Reading a nanobody interface on a C-type lectin domain, one edit at a time

Target, a C-type lectin domain-containing protein from Cyprinodontoidei, a group of fishes: MAAGLVFTLVLGLSFGLWDGADAGCQLRAPTKLDCPAGWSWFERRCFVFVRYKKSWAAAEKYCLSLDSHLASYHSAEEYKFIRNLVHQATGKHTETWIGGYDSAQERTWFWSDGSKFMVTNWGPGEPNNGRGIEDCMDINIKGQDNVNDDDCAKKLPFICVIPV

Starting binder, a nanobody, which is the first parent sequence: EVQLVESGGGLVQPGGSLRLSCAASGYTSSILYMGWYRQAPGKGREFVAAINSGGNTAYADSVKGRFTISRDNSKNTVYLQMNSLRAEDTAVYYCAAFALLGDGSKYWGQGTQVTVSS

Computed backbone of the complex, before any changes:
Amino acid sequence: MAAGLVFTLVLGLSFGLWDGADAGCQLRAPTKLDCPAGWSWFERRCFVFVRYKKSWAAAEKYCLSLDSHLASYHSAEEYKFIRNLVHQATGKHTETWIGGYDSAQERTWFWSDGSKFMVTNWGPGEPNNGRGIEDCMDINIKGQDNVNDDDCAKKLPFICVIPV
Amino acid sequence: EVQLVESGGGLVQPGGSLRLSCAASGYTSSILYMGWYRQAPGKGREFVAAINSGGNTAYADSVKGRFTISRDNSKNTVYLQMNSLRAEDTAVYYCAAFALLGDGSKYWGQGTQVTVSS
């Protein structure tokens, strides 16, 4: 039902030139043009900064409503891209939720998108399990170039990513 | 709400095996991870193993190499395969799930008893 409606709406603008039922089976590499309007491309993934302040869980639910997740990163370059995205959106290095969480065991981290977690650029003294309540990952605490764990109930802006 | 129902506990001799199951129902699409904790008599509840929506796993050091967490294709049931069981594995085993309900909520099953004795 929803997939058929999406096909109809997307392809209705060029119905006469559409090759029909096979449009979704194309085997080409994704490009910048495959990002939704207002999303930013980086190496086969699309990112958006969302200025609304939400708890980590509410932020993930918001991203899910856009068929996306809170952002993961898998290289230093992708991390720098994410930091630059926040700076471009807000004019500074604003404290921002990303998709890391540690709810299963202290110092055992997962990405909300289910991809493999291999972060090494923690801030000084992070992850901080001395409080026992910091289970969610943010960036730019006090404007600093690092990754931190924080109280998941804190309300912050966030970044969504589309897995491509 | 998320509901969790454990099964598979029982009596077993040292060196034996058991397989625990935990079936989730309710708002299961909101679950980020499921896992197992255990509580021995007179002790606090301790982490055993977890698996997230992407299939990534984590284990307590005391069970690595002996226990394996997995889940079925529906992703609503997780299993704990417990091999080479020892007397110190005797505990009530609790299934847990973390879900995106409210500001994030952790749900617990009622527990299933595992007893390892000769």

Residues are numbered sequentially along each chain as shown. All structures here are computed models, and whether an edit strengthens or weakens binding is likewise a computational prediction that no measurement has confirmed.

The site on the target combines a helix, including W56, A57, E60 and K61, with loops that include S55, Y101 to Q105, T108, F110 and G114 to K116. It offers greasy and aromatic surface, charged side chains and exposed backbone. In the starting model, the binder's CDR1 residues L32 and Y33 lie against the target's Y101, and Y33 also hydrogen-bonds to the backbone of the target's S103. CDR2 covers the target's F110, with N56 hydrogen-bonding to the backbone of the target's G114 and S115. In CDR3, L100 rests on the target's helix, D103 hydrogen-bonds to the target's S55, and K106 reaches the backbone of the target's S103.

Each mutant below is compared with the parent sequence, meaning the best design so far. Try to answer each question before reading on.

What happens when a small CDR2 residue becomes long and positively charged, A58->K? Prediction: this edit is predicted to strongly destabilize the complex, so the parent sequence stays. In the parent, the binder's A58 sits against the target's T108. The mutant yields no reliable pose, so K58's contacts cannot be read. A long, charged chain may simply be a poor replacement for a small nonpolar one here.

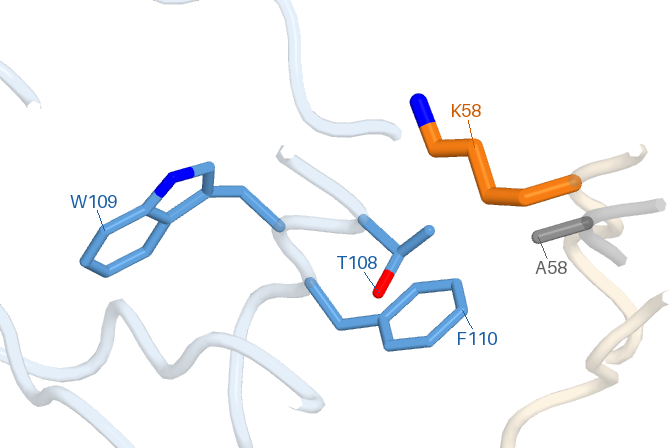
The binder's A58->K edit beside the target's T108, W109 and F110, with the old side chain gray, the new one orange and the target's residues blue. Only one of the repeated predictions is pictured each time, with dashes for its possible hydrogen bonds; the discussion ignores those that don't recur across predictions.

Can CDR3 do without an acidic side chain, D103->G? Prediction: strongly harmful, by the model's reckoning, and the parent sequence is kept. The binder's D103 hydrogen-bonds to the target's S55. Glycine has no side chain to replace that bond, which may be why the model no longer settles on a dependable pose.

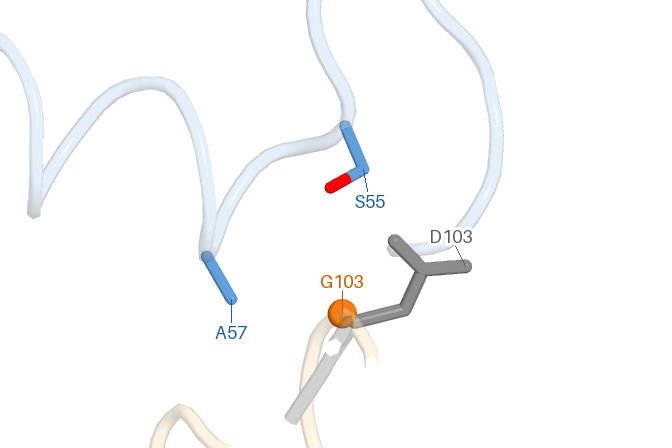
The binder's D103->G edit near the target's S55 and A57.

What does a rigid ring do in CDR2, A50->P? Prediction: the mutant is predicted to stabilize the complex, and P50 joins the parent sequence. The binder's A50 hardly reaches the target's A104, whereas P50 lies against the target's S103 and F110. Elsewhere, the binder's L32 gains contact with the target's S112, and F47 with the target's E106. The extra nonpolar surface may help, though these other shifts could contribute too.

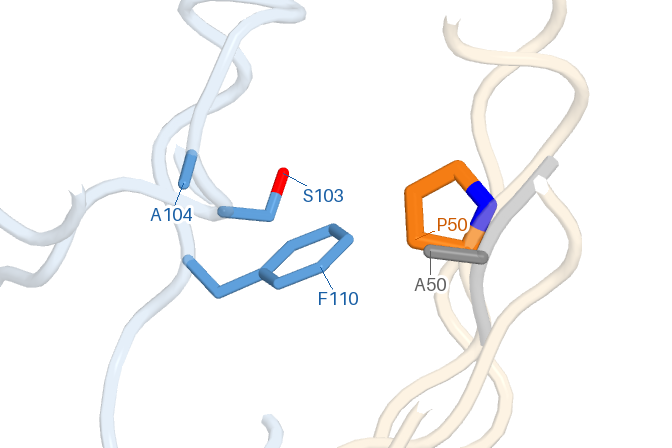
The binder's A50->P edit with the target's S103, A104 and F110.

Will a CDR3 glycine accept a charged side chain, G104->D? Prediction: this edit is predicted to be strongly harmful, leaving the parent sequence unchanged. The binder's G104 makes only slight contact with the target's A57. With D104 the model finds no trustworthy pose. Added bulk and charge beside a small nonpolar residue are a plausible cause.

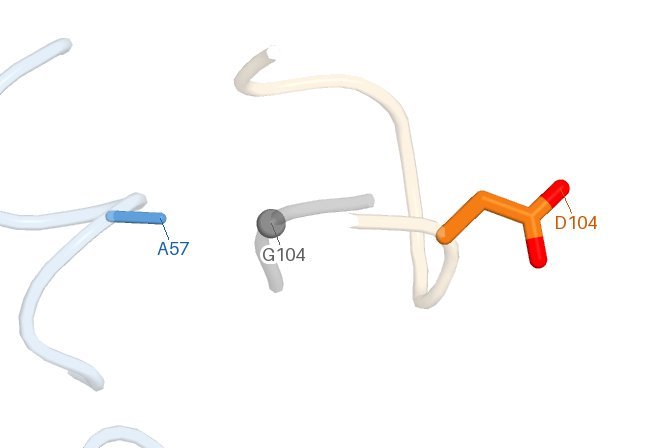
The binder's G104->D edit, laid onto the parent's pose, beside the target's A57.

What if a CDR2 amide becomes an acid of nearly the same size, N52->D? Prediction: the complex is predicted to be stabilized, and D52 is carried forward. Both the old and the new side chain rest on the target's F110, while the binder's L32 loses its contact with the target's S112. The contacts do not explain the gain. Since size hardly changes, the new negative charge is the likeliest source.

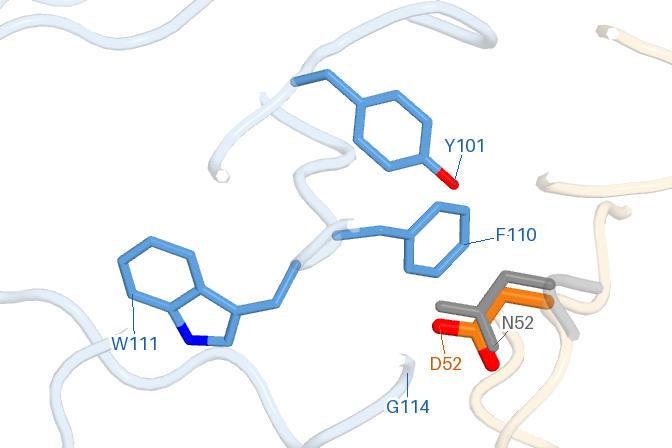
The binder's N52->D edit with the target's Y101, F110, W111 and G114.

Now two edits together, one in CDR1 and one in CDR3: how does Y33->L + G102->Q fare? Prediction: the pair is predicted to be helpful, and both edits enter the parent sequence. The binder's Y33 touches the target's Y101, S103 and A104 and hydrogen-bonds to the backbone of S103. L33 gives up that bond but lies against the target's Y101, A104 and F110. At 102, the glycine's backbone hydrogen bond to the target's K61 disappears, and Q102 makes no lasting contact. Meanwhile the binder's F98 leaves the target's E134 and settles on Y101 and S103. Better nonpolar packing may outweigh the lost bonds, but the edits were not separated, so neither can take the credit.

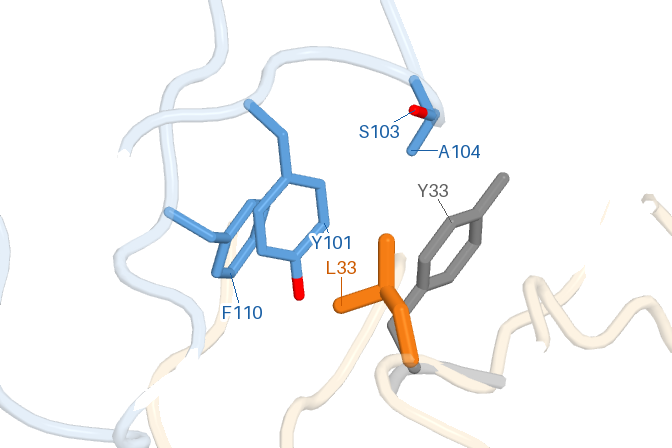
The binder's Y33->L edit with the target's Y101, S103, A104 and F110.

Does trimming one methyl group in CDR2 matter, T57->S? Prediction: the edit is predicted to be harmless, with no real change, and the parent sequence stays. Both T57 and S57 only graze the target's F110. A small change to a side chain that does little at the interface would be expected to cost little.

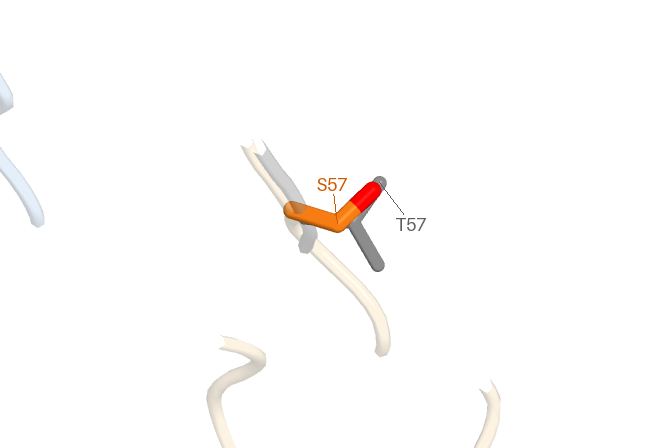
The binder's T57->S edit, with no target residue close enough to be drawn.

What follows from changing CDR2 and CDR3 at once, A58->N + L100->G? Prediction: this mutant is predicted to strongly destabilize the complex, and neither edit is kept. N58 gains a hydrogen bond to the target's T108 and packs against it. G100, however, loses the leucine's hold on the target's A57, E60 and K61. The pose shifts as well: the binder's L33, Y37 and F47 all lose contact with the target's A104, although Y37 now bonds to the target's E106. Losing the large nonpolar side chain at 100 is a plausible cause, but the pair does not isolate it.

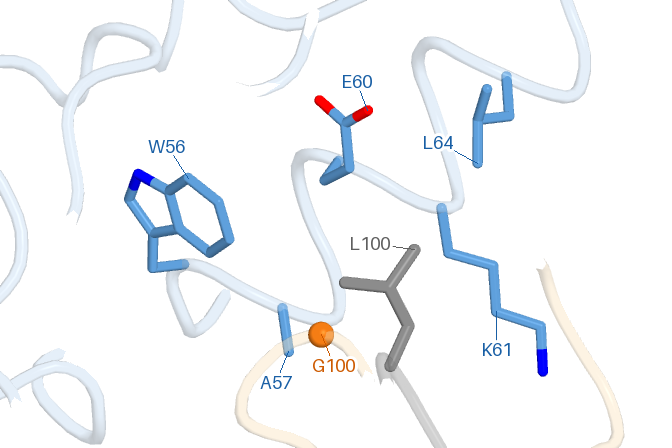
The binder's L100->G edit with the target's W56, A57, E60, K61 and L64.

Proline entered the parent sequence at 50; what does it do two positions along, D52->P? Prediction: strongly harmful, the model suggests, so D52 remains. The binder's D52 rests on the target's F110, but the mutant gives no pose worth trusting. Proline removes the negative charge and also stiffens the backbone, and either could be responsible.

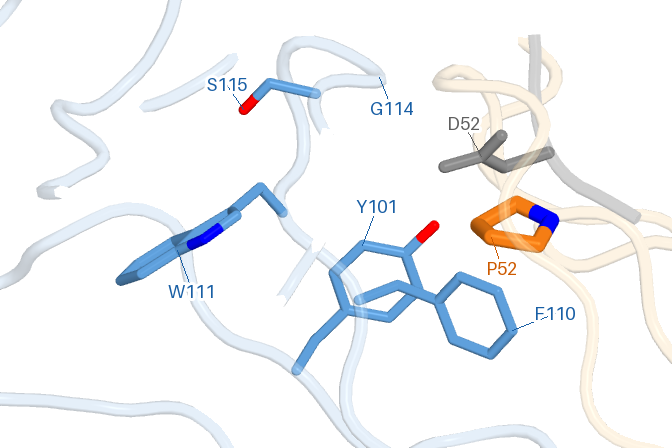
The binder's D52->P edit, laid onto the parent's pose, with the target's Y101, F110, W111, G114 and S115.

What if position 50 goes back to its original residue, P50->A? Prediction: this reversal is predicted to be harmless, making no clear difference, and P50 stays in the parent sequence. The binder's P50 touches the target's A104 and F110, while A50 keeps only F110. The early advantage of proline is therefore not evident in this later background. One reading is that the surrounding edits now make up for it.

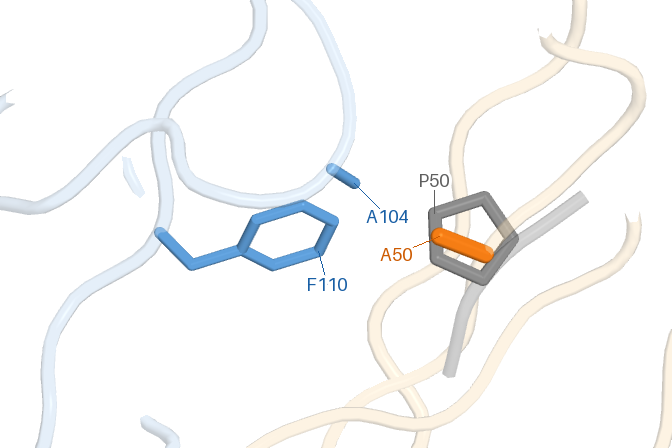
The binder's P50->A edit with the target's A104 and F110.

And if position 52 returns to its amide, D52->N? Prediction: the mutant is predicted to strongly destabilize the complex, and D52 is retained. N52 still rests on the target's F110. The binder's L32 even gains a backbone hydrogen bond to the target's Y101, and F98 regains the target's E134. The contacts again leave the result unexplained, and lost negative charge is the simplest inference.

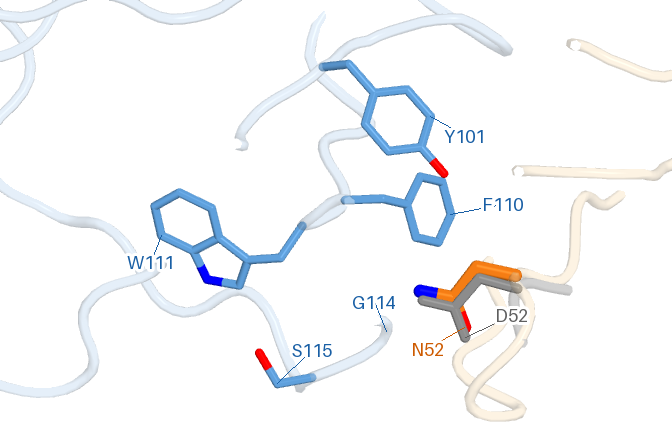
The binder's D52->N edit with the target's Y101, F110, W111, G114 and S115.

How does a pair of larger changes, N56->Y in CDR2 + D103->L in CDR3, compare? Prediction: together they are predicted to be strongly harmful, and the parent sequence stands. Y56 keeps the asparagine's contacts with the target's F110 and K116 but loses its hydrogen bonds to the backbone of the target's G114 and S115. L103 loses the aspartate's bond to the target's S55 and merely brushes S55 and A57. Lost polar pairing at both positions fits the result, though their shares cannot be told apart.

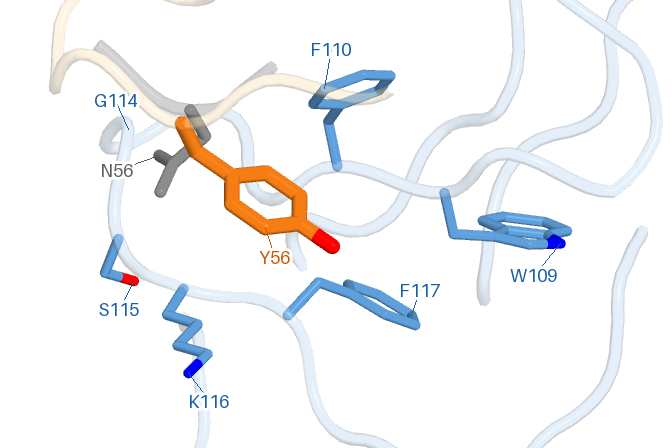
The binder's N56->Y edit with the target's W109, F110, G114, S115, K116 and F117.

Take position 56 alone: can a greasy side chain serve there, N56->I? Prediction: this single edit is predicted to strongly destabilize the complex, so N56 is kept. I56 still lies on the target's F110 but loses contact with K116 and both hydrogen bonds to the target's backbone at G114 and S115. A nonpolar side chain cannot make those bonds, which probably accounts for much of the cost.

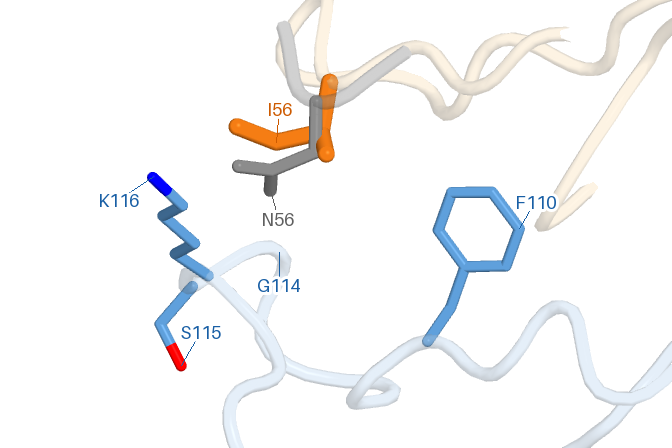
The binder's N56->I edit with the target's F110, G114, S115 and K116.

Would a larger, branched nonpolar residue suit position 50, P50->I? Prediction: the edit is predicted to be harmful, and P50 remains. I50 holds the target's F110 but loses A104, and the pose shifts. The binder's L33 and F47 also leave the target's A104, with F47 moving to E106. Y37 likewise trades its hydrogen bond to A104's backbone for one to E106, while the binder's A58 gains the target's T108. The bulkier side chain may not fit without moving its neighbors.

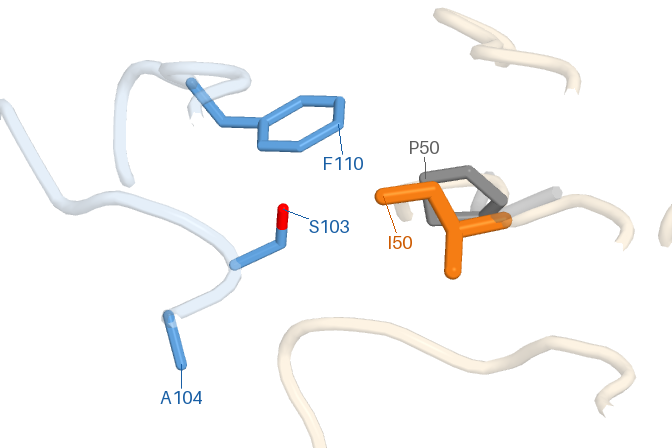
The binder's P50->I edit with the target's S103, A104 and F110.

What does a polar side chain do in CDR1, L32->N? Prediction: this mutant is predicted to destabilize the complex, leaving L32 in place. The binder's L32 packs against the target's W56 and Y101, but N32 only skims Y101. The binder's L100 shifts to touch W56 and Y101, losing A57, and F98 swaps the target's Y101 for A104. A polar amide is probably a weak partner for these aromatic rings.

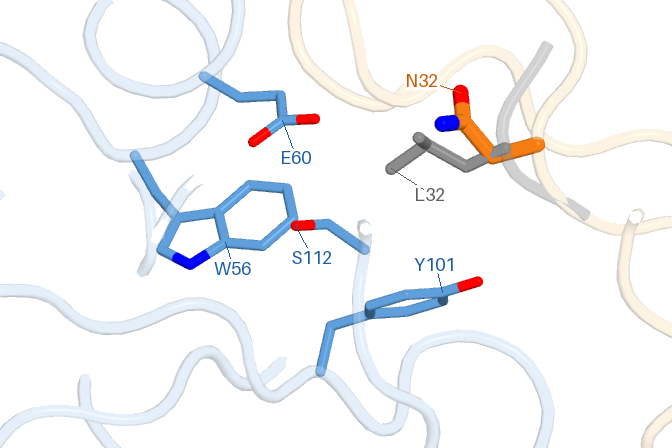
The binder's L32->N edit with the target's W56, E60, Y101 and S112.

Same position, but now another nonpolar residue: what of L32->I? Prediction: the change is predicted to be harmless, about level with the parent sequence, which stays as it is. I32 keeps the contacts with the target's W56 and Y101, and its backbone adds a hydrogen bond to Y101. Similar size and greasiness likely explain the similar result.

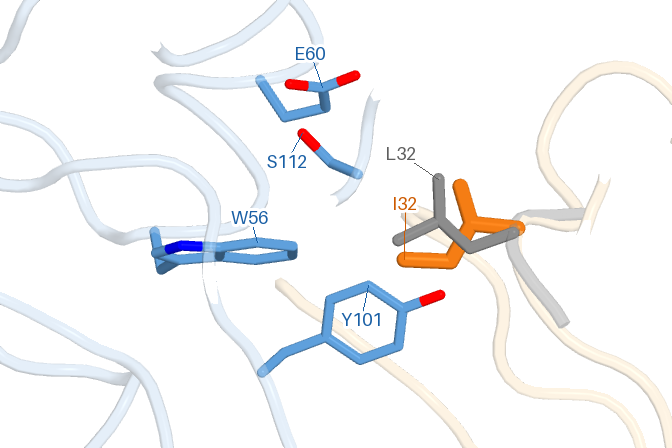
The binder's L32->I edit with the target's W56, E60, Y101 and S112.

Can an aromatic ring replace the CDR3 leucine, L100->Y? Prediction: the edit is predicted to be harmful, and L100 is kept. Y100 retains the target's A57, E60 and K61 and adds L64, so the contacts do not explain the loss. The ring's extra bulk may fit less comfortably.

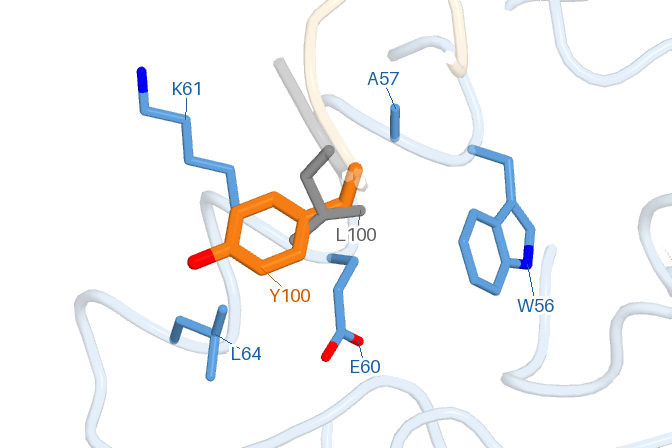
The binder's L100->Y edit with the target's W56, A57, E60, K61 and L64.

Finally, does a long positive side chain find a use in CDR2, S53->R? Prediction: it is predicted to be harmless, with no clear change, so the parent sequence stands. The binder's S53 barely reaches the target's G114, and R53 forms no lasting contact. A side chain that finds no partner would be expected to add little.

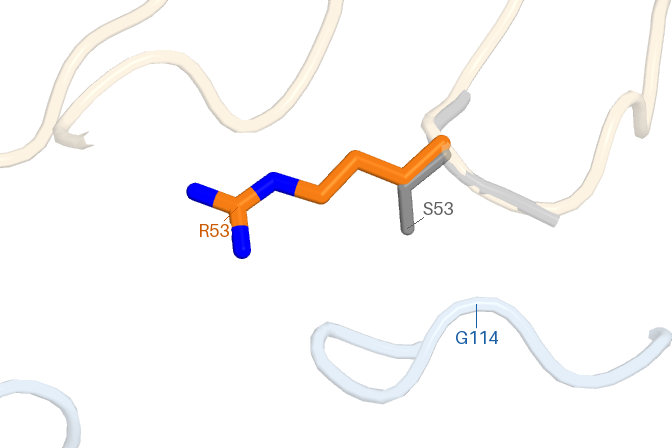
The binder's S53->R edit near the target's G114.

The best design overall is the parent sequence that remains, carrying Y33->L, A50->P, N52->D and G102->Q: EVQLVESGGGLVQPGGSLRLSCAASGYTSSILLMGWYRQAPGKGREFVAPIDSGGNTAYADSVKGRFTISRDNSKNTVYLQMNSLRAEDTAVYYCAAFALLQDGSKYWGQGTQVTVSS

It is predicted to bind far better than the starting binder, and its modelled interface is confident.

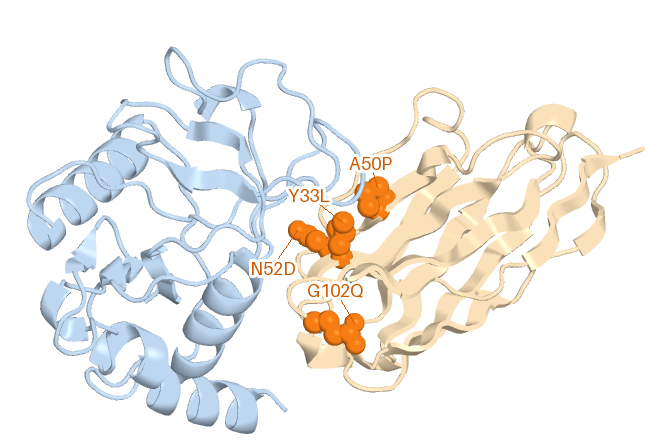
The whole final complex, with the target pale blue, the binder pale orange and the side chains that differ from the start shown as orange spheres.

What, then, does this target want from a binder? The predictions favor a nonpolar residue at 32, where leucine and isoleucine do equally well against the target's W56 and Y101 and asparagine does not. They favor leucine at 100 on the target's helix: tyrosine is worse, and glycine fails in a pair. Leucine at 33 looks suitable beside the target's Y101, A104 and F110, but it was tested only together with Q102.

Polar groups matter at particular points. Asparagine at 56 is favored for its bonds to the target's backbone at G114 and S115, and isoleucine alone is costly. Aspartate at 103 is favored for its bond to the target's S55. At 52, aspartate beats both asparagine and proline, probably through its charge, although no contact shows how.

Position 50 favors something compact: proline helped early, alanine later matches it, and isoleucine is worse. Glycine at 104 is best left alone, and so is alanine at 58, where lysine fails and asparagine appears only in a failed pair. Positions 53 and 57 tolerate the single edit tried at each, so they offer little leverage. The things to avoid are bulk or charge at the tight spots, and greasy replacements where a side chain holds a hydrogen bond.